# Fitting a minibinder to propanoyl-CoA C-acyltransferase

Covering a greasy protein surface means shutting out water without stranding the polar groups nearby. This site on propanoyl-CoA C-acyltransferase from leotiomyceta poses that problem, mixing hydrophobic helix faces with charged side chains and a strand edge.

Target sequence, possibly a single domain: MTKRAAAAAYKEAGITPKDVKVCELHDCFSANELILLEGLGFSEKGKAHEMVRNGDITYGGKGPVINPSGGLISKGHPLGATGLAQCCELTWQLRGWANTRLVDTDVALQHNLGLGGCVVINVYKRADGQKNRELTDEEVIRSSSWSYNPATQARFVTTEDGEKVRSKKYRSDYALGDTLQKIQSRL

The starting minibinder has two helices, an acidic loop and a strand: QHRFARLIQLGQEFQAALQAGDADRAQRASRRFNNAVINFLDGADDDDDDDDDKPHDIEVVSVAAPQ

This is the structural model for those sequences.
Amino acid sequence: MTKRAAAAAYKEAGITPKDVKVCELHDCFSANELILLEGLGFSEKGKAHEMVRNGDITYGGKGPVINPSGGLISKGHPLGATGLAQCCELTWQLRGWANTRLVDTDVALQHNLGLGGCVVINVYKRADGQKNRELTDEEVIRSSSWSYNPATQARFVTTEDGEKVRSKKYRSDYALGDTLQKIQSRL
Amino acid sequence: QHRFARLIQLGQEFQAALQAGDADRAQRASRRFNNAVINFLDGADDDDDDDDDKPHDIEVVSVAAPQ
Repeated sequence: MTKRAAAAAYKEAGITPKDVKVCELHDCFSANELILLEGLGFSEKGKAHEMVRNGDITYGGKGPVINPSGGLISKGHPLGATGLAQCCELTWQLRGWANTRLVDTDVALQHNLGLGGCVVINVYKRADGQKNRELTDEEVIRSSSWSYNPATQARFVTTEDGEKVRSKKYRSDYALGDTLQKIQSRL
Repeated sequence: QHRFARLIQLGQEFQAALQAGDADRAQRASRRFNNAVINFLDGADDDDDDDDDKPHDIEVVSVAAPQ
């Protein structure tokens, strides 16, 4: 299923697996990730474990950087928030906002797997046809409506998480409240 | 209207389509959701009913969901 979906996405986008330098997979490190690496075409069949062992899917490796957002969303992701985090990371990557996480690329891939084996592959490209470049936080602020670089500071939380924080009897300094207020002020 | 609440709703619709195994619905929901996220990340956009039609600096060039 992943192999077929990936082939369709590559054909429609006019790319090959070698063009993909950054990819967000929903699942963390598990046995299924090796199968995904092969199905997405990043590894020959039976060789994904070598790719991982050799450091090929991280910074400085020969393959794509997989899940550069590591730690972007912690435990307890609510239903529907996973796709948000993946899309945010890949958008920030292509815009050049990702600071030290940045991967040089003009194309990014997102993989989602549902229960019952439903697979969706998204391919993103810069509209200008150029590779990204690293922007400083100052450049991000100047070229957007943000007063800070959200790719380095933002933590997405659910409305439920925000209500839990607001409902607590005691409050102290909180980064979560600042993040929720900034996000909500845009709605 | 809260654009963040809208994003959560669209993400929930995408996840529901994935869990139902409805590939056509999941494909359409994914494209709509991802475009809304890209627009939200531009910053202070105060009109959430037009987001799908805005030109983007980032394009979703493929959404594939074959079964």

Nothing here is assayed; all structures and effects on binding are model predictions. Each mutant is built on, and compared with, the best design so far. Residues belong to the binder unless marked as the target's.

## The arginine and the strand edge

Problem: What happens with tyrosine in place of Gln19, tyrosine in place of Asp42 and glutamate in place of Ile58? Gln19 touches target Leu115, Asp42 pairs with target Arg95, and Ile58 lies against target Leu94 and Tyr124.

Solution: Predicted affinity falls sharply. Tyr19 adds contacts and Glu58 pairs with target Arg95, but Tyr42 and the unchanged Asp57 lack their former salt bridges. Disrupted charge pairing may outweigh the gains.

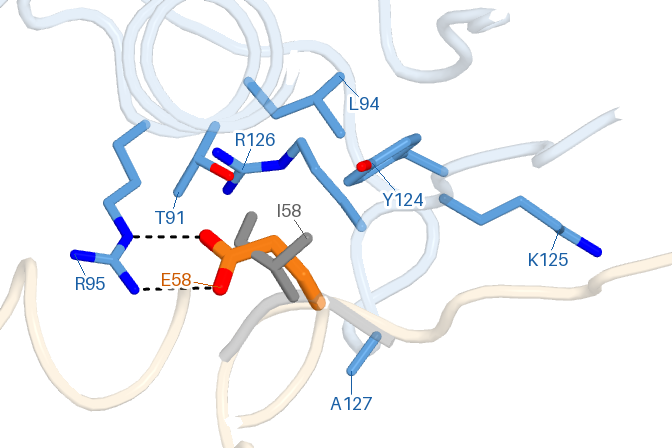
Glutamate in place of Ile58 near target Leu94 and Arg95, with the old side chain gray, the new orange and target residues blue. These views use one predicted model apiece and draw its polar contacts as dashes; the description keeps to bonds found in a majority of the models.

Problem: How about methionine in place of His2, methionine in place of Ile38 and valine in place of Ala64? His2 has no regular partner, Ile38 meets target Tyr124, and Ala64's backbone bonds to target Ile121.

Solution: The mutant ranks worse. Met38 only grazes the target, and Val64 loses its backbone bond, suggesting a disturbed strand pairing.

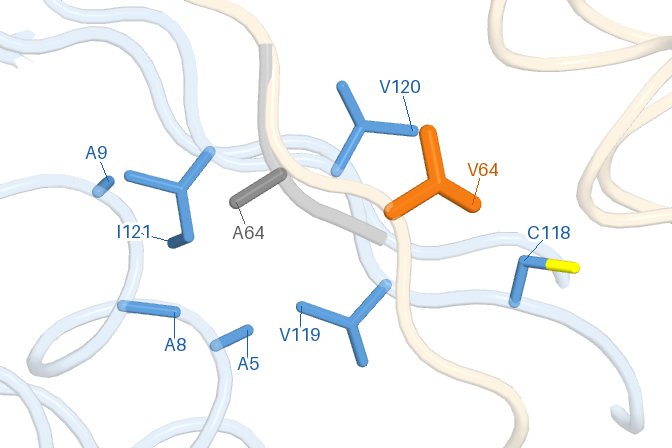
Valine in place of Ala64 near target Ala8, Val120 and Ile121.

Problem: What follows from arginine in place of Val37, leucine in place of Phe40 and isoleucine in place of Ala65? These respectively cover target Leu84 and Cys87, brush target Trp146, and touch target Val120.

Solution: The combination is predicted to impair binding. Arg37 hydrogen-bonds to target Gly83's backbone, but bringing charge into a greasy patch is probably costly. Leu40 and Ile65 contribute little contact.

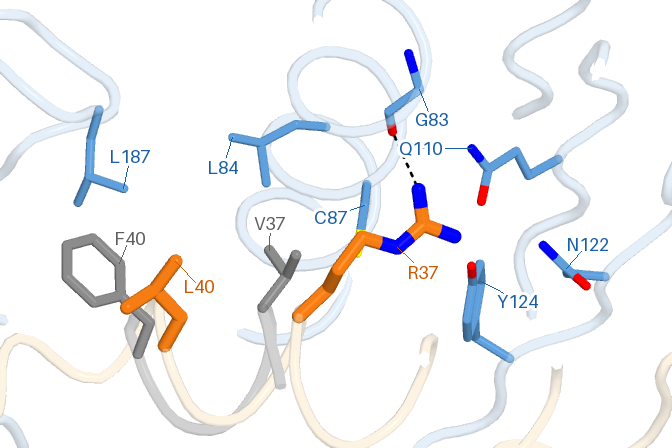
Arginine in place of Val37 and leucine in place of Phe40, with target Gly83, Leu84 and Cys87.

## The first helix and the strand

Problem: What about methionine in place of Phe4, valine in place of Ile38 and glutamate in place of Ala44? Phe4 rests on target Ile183 and Leu187, Ile38 on target Tyr124, and Ala44 skims target Ser145.

Solution: These swaps are computed to be unfavorable. Met4 finds no lasting partner and Val38 leaves the tyrosine, so hydrophobic coverage may suffer in this setting.

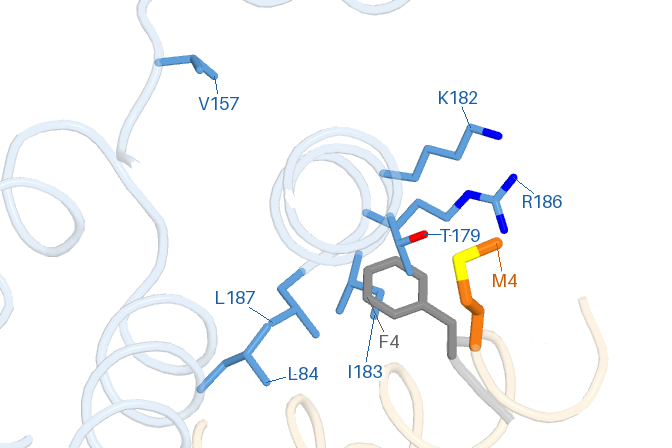
Methionine in place of Phe4 near target Ile183 and Leu187.

Problem: How does the binder fare with glutamine in place of Arg3, valine in place of Asp57 and glycine in place of Ser62? Arg3 is unengaged, Asp57 pairs with target Arg95, and Ser62 hydrogen-bonds to target Glu12 and Val123.

Solution: Predicted affinity falls. Val57 cannot form a salt bridge, and Gly62 loses the serine's bonds. Glycine's flexibility may also loosen the strand.

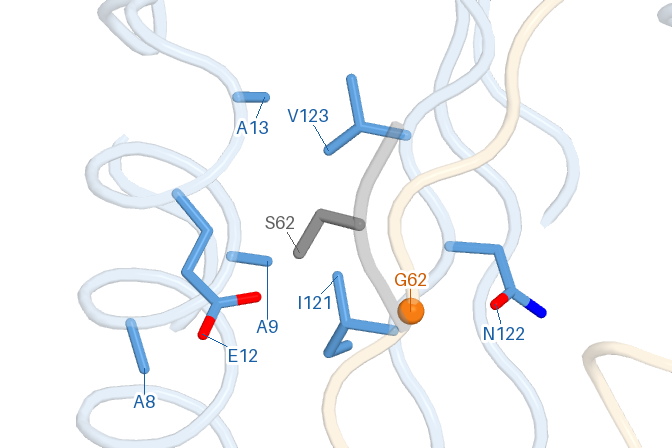
Glycine in place of Ser62 near target Glu12 and Val123.

Problem: What comes of tryptophan in place of Phe4, isoleucine in place of Glu59 and leucine in place of Ala64? The originals contact target Ile183, Lys125 and Ile121, respectively.

Solution: This mutant ranks worse. Trp4 moves to target Leu180 and Gln184, while Ile59 preserves its contacts. Leu64 loses the backbone bond, as valine does, hinting that larger residues fit poorly here.

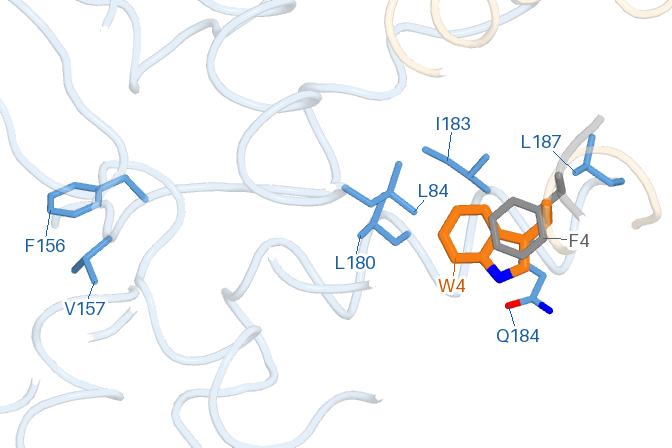
Tryptophan in place of Phe4 near target Leu180, Ile183 and Gln184.

## The second helix and the acidic loop

Problem: What happens with alanine in place of Asn34, valine in place of Ile38 and valine in place of Ala65? Asn34 hydrogen-bonds to target Asn122 and Tyr124, Ile38 touches that tyrosine, and Ala65 meets target Val120.

Solution: The trio is predicted to improve binding and is carried forward. Ala34 still touches target Tyr124, Val38 keeps a backbone bond to target Arg95, and Val65 makes light contacts. Alanine favors helices and valine favors strands, which could offset the lost hydrogen bonds, though no swap is tested alone.

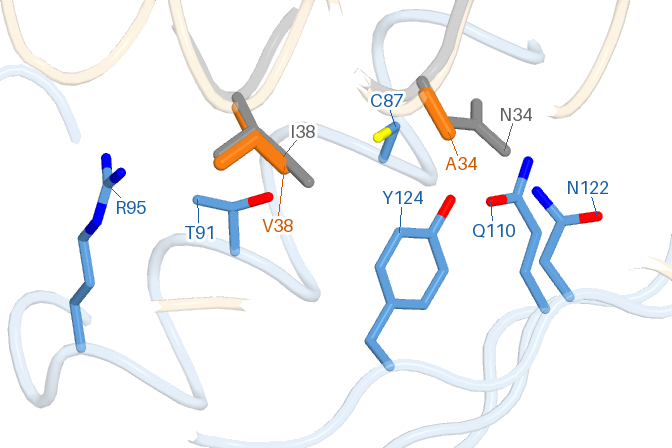
Alanine in place of Asn34 and valine in place of Ile38, with target Arg95, Asn122 and Tyr124.

Problem: How about lysine in place of Arg31, glutamate in place of Asp57 and isoleucine in place of Val65? Arg31 grazes target Glu12, Asp57 pairs with target Arg95, and Val65 brushes target Val119 and Val120.

Solution: Predicted affinity drops steeply. Lys31 disengages, yet Glu57 keeps the salt bridge and Ile65 settles on target Val120. The contacts do not explain so large a fall.

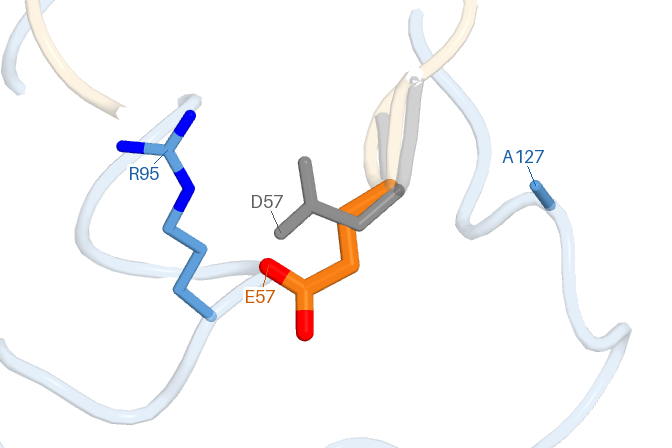
Glutamate in place of Asp57 beside target Arg95 and Ala127.

Problem: What follows from serine in place of His2, methionine in place of Phe4 and valine in place of Glu59? Neither His2 nor Phe4 now holds the target, while Glu59's backbone bonds to target Lys125.

Solution: The mutant ranks better and becomes the best design so far. This time Met4 nestles against target Thr179, Lys182 and Ile183, so its fit seems to depend on context. Val59 keeps the backbone bond and may stabilize the strand.

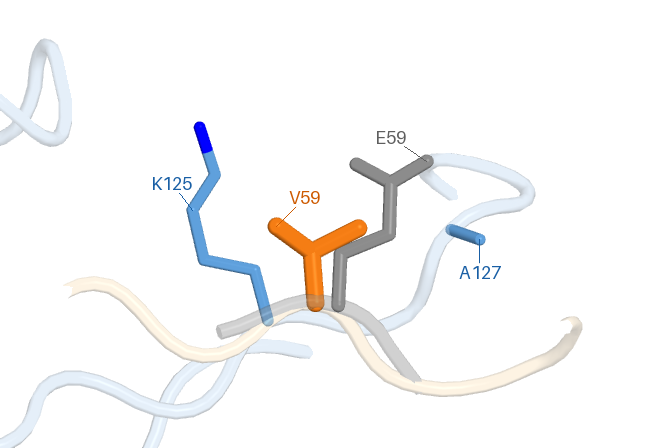
Valine in place of Glu59 beside target Lys125 and Ala127.

Problem: What about tyrosine in place of Ala34, glutamate in place of Val38 and leucine in place of Val59? The originals touch target Tyr124, Thr91 and Ala127, respectively.

Solution: The change is computed to be unfavorable. Tyr34 and Leu59 keep the same partners, but Glu38 leaves target Thr91 and forms no salt bridge with target Arg95. An unpaired charge is one plausible cost.

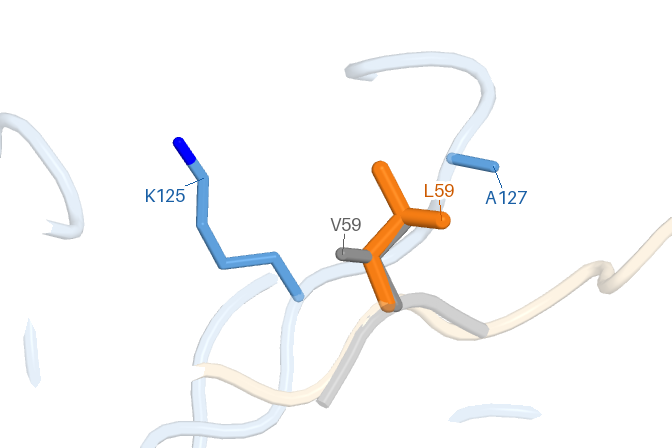
Leucine in place of Val59 beside target Lys125 and Ala127.

Problem: What comes of tryptophan in place of Val37, tryptophan in place of Ile58 and leucine in place of Val60? Val37 covers target Leu84 and Cys87, Ile58 target Leu94 and Tyr124, and Val60 target Asn122 and Tyr124.

Solution: Predicted affinity falls. Trp37 shifts toward target Trp92, Trp58 loses target Leu94, and Leu60 keeps its partners. Ala34 and Val38 also lose contacts, suggesting crowding.

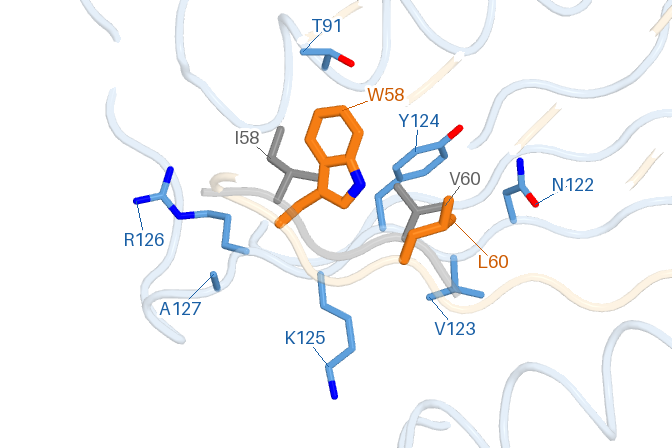
Tryptophan in place of Ile58 and leucine in place of Val60, with target Thr91, Asn122 and Tyr124.

Problem: How does the binder fare with lysine in place of Gln15, leucine in place of Ser30 and tryptophan in place of Asp57? Gln15 hydrogen-bonds to target Gly80 and Leu187, Ser30 to target Asn122, and Asp57 pairs with target Arg95.

Solution: It ranks far worse, and the model cannot place it reliably. New contacts are therefore unknown, though replacing three polar anchors together is a plausible cause.

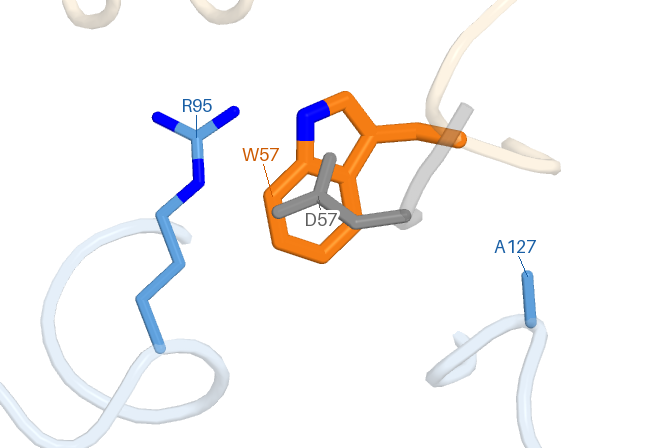
Tryptophan in place of Asp57, overlaid on the earlier design's pose beside target Arg95 and Ala127.

## The hydrophobic face

Problem: What happens with glutamate in place of Gln19, valine in place of Ile58 and alanine in place of Val63? Gln19 skims target Leu115, Ile58 reaches target Thr91, and Val63 now covers target Ala8 and Ala9 while bonding to target Ile121.

Solution: The swaps are predicted to impair binding. Glu19 gains a backbone bond to target Gly116 and Ala63 keeps its partners, but Val58 loses target Thr91. Smaller side chains probably bury less surface.

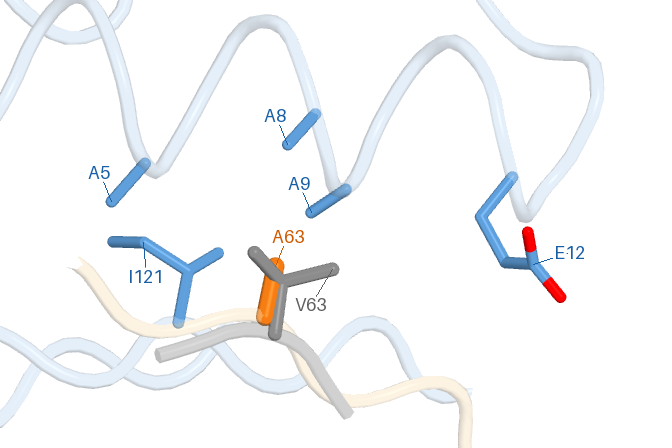
Alanine in place of Val63 near target Ala8, Ala9 and Ile121.

Problem: How about glutamine in place of Met4, leucine in place of Val37 and valine in place of Leu41? Met4 touches target Ile183, Val37 target Leu84, and Leu41 target Cys88, Thr91 and Trp92.

Solution: This mutant ranks worse. Leu37 and Val41 retain their partners, whereas Gln4 disengages, perhaps because its amide prefers water to a greasy surface.

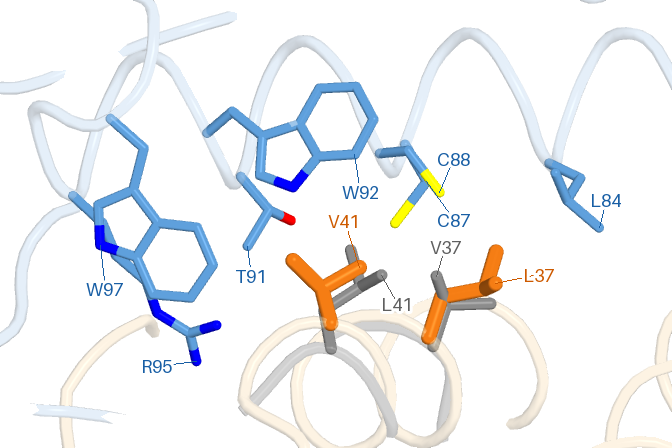
Valine in place of Leu41 and leucine in place of Val37, with target Leu84, Cys88 and Trp92.

Problem: What follows from leucine in place of Phe14, asparagine in place of Ala23 and isoleucine in place of Val37? Phe14 lies on target Asn112 and Val120, Ala23 grazes target Cys118, and Val37 covers target Leu84 and Cys87.

Solution: Predicted affinity is essentially unchanged, and the swaps are not kept. Ile37 preserves valine's contacts. Leu14 lets go, possibly offset by Gln67 reaching target Leu113 and Val119.

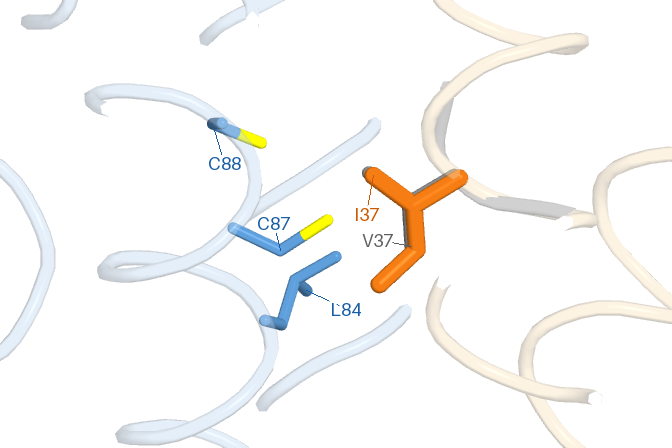
Isoleucine in place of Val37 beside target Leu84, Cys87 and Cys88.

Problem: What about alanine in place of Leu7, isoleucine in place of Phe33 and proline in place of Asp57? The originals engage target Ile183, Leu84 and Arg95, respectively.

Solution: The set is computed to be strongly unfavorable. Ile33 stays engaged, but Ala7 loses contact and Pro57 forfeits the salt bridge. Both losses could contribute.

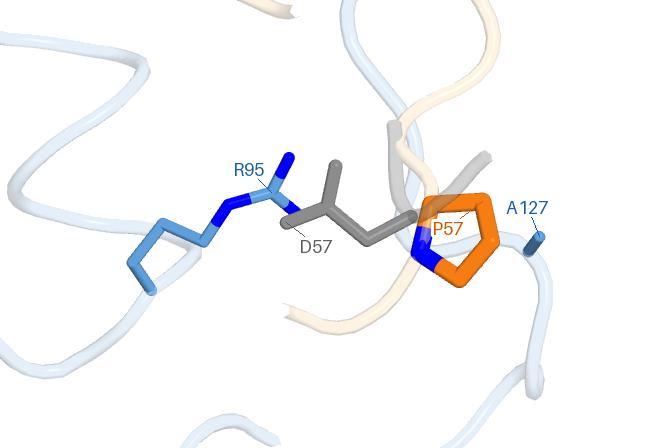
Proline in place of Asp57 beside target Arg95 and Ala127.

Problem: What comes of lysine in place of Phe40, tyrosine in place of Leu41 and aspartate in place of Val60? Phe40 now rests on target Leu176 and Thr179, Leu41 on target Cys88 and Trp92, and Val60 on target Asn122 and Tyr124.

Solution: Predicted affinity falls sharply. Lys40 and Tyr41 find no steady partners, and Asp60 retains only the tyrosine. Added charge and bulk probably disrupt the hydrophobic face.

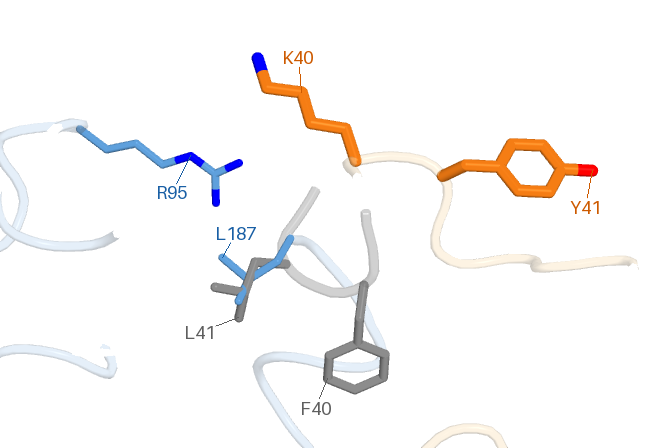
Tyrosine in place of Leu41 and lysine in place of Phe40 near target Arg95 and Leu187, with the old binder overlaid on the new pose.

## What the target wants

The best design overall carries Ser2, Met4, Ala34, Val38, Val59 and Val65. It ranks better than the start and has a confidently predicted interface.

Final sequence: QSRMARLIQLGQEFQAALQAGDADRAQRASRRFANAVVNFLDGADDDDDDDDDKPHDIVVVSVAVPQ

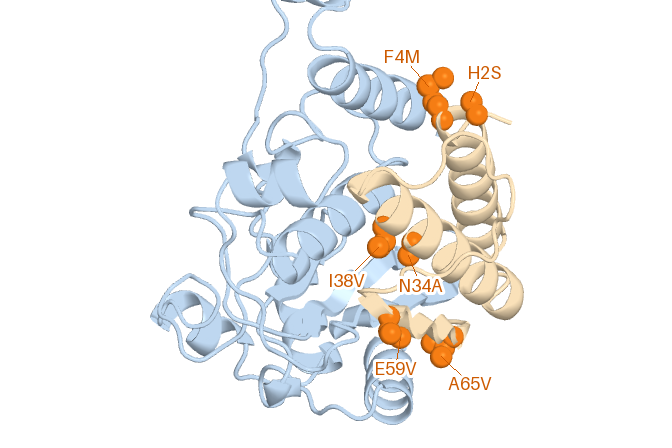
The final complex, with the target pale blue, the binder pale orange and side chains that differ from the start as orange spheres.

Because swaps come in threes, lessons about single positions remain inferences. The predictions favor a hydrophobic second helix: valine or isoleucine at 37, Val38 and Leu41 along target Leu84 to Trp92, with Ala34 against target Tyr124 and Phe40 against target Leu176. Met4 and Leu7 cover target Ile183, while Gln15 and Ser30 supply hydrogen bonds.

They also favor Asp42 and Asp57 pairing with target Arg95. Every mutant replacing Asp57 ranks worse, even the one with glutamate. The preferred strand pairs its backbone with target Val119 to Lys125, using Ile58, valines at 59, 60, 63 and 65, and small residues at 62 and 64.

The predictions disfavor new charges on the hydrophobic face, large aromatics at 37, 41 or 58, glycine at 62 and added bulk at 64.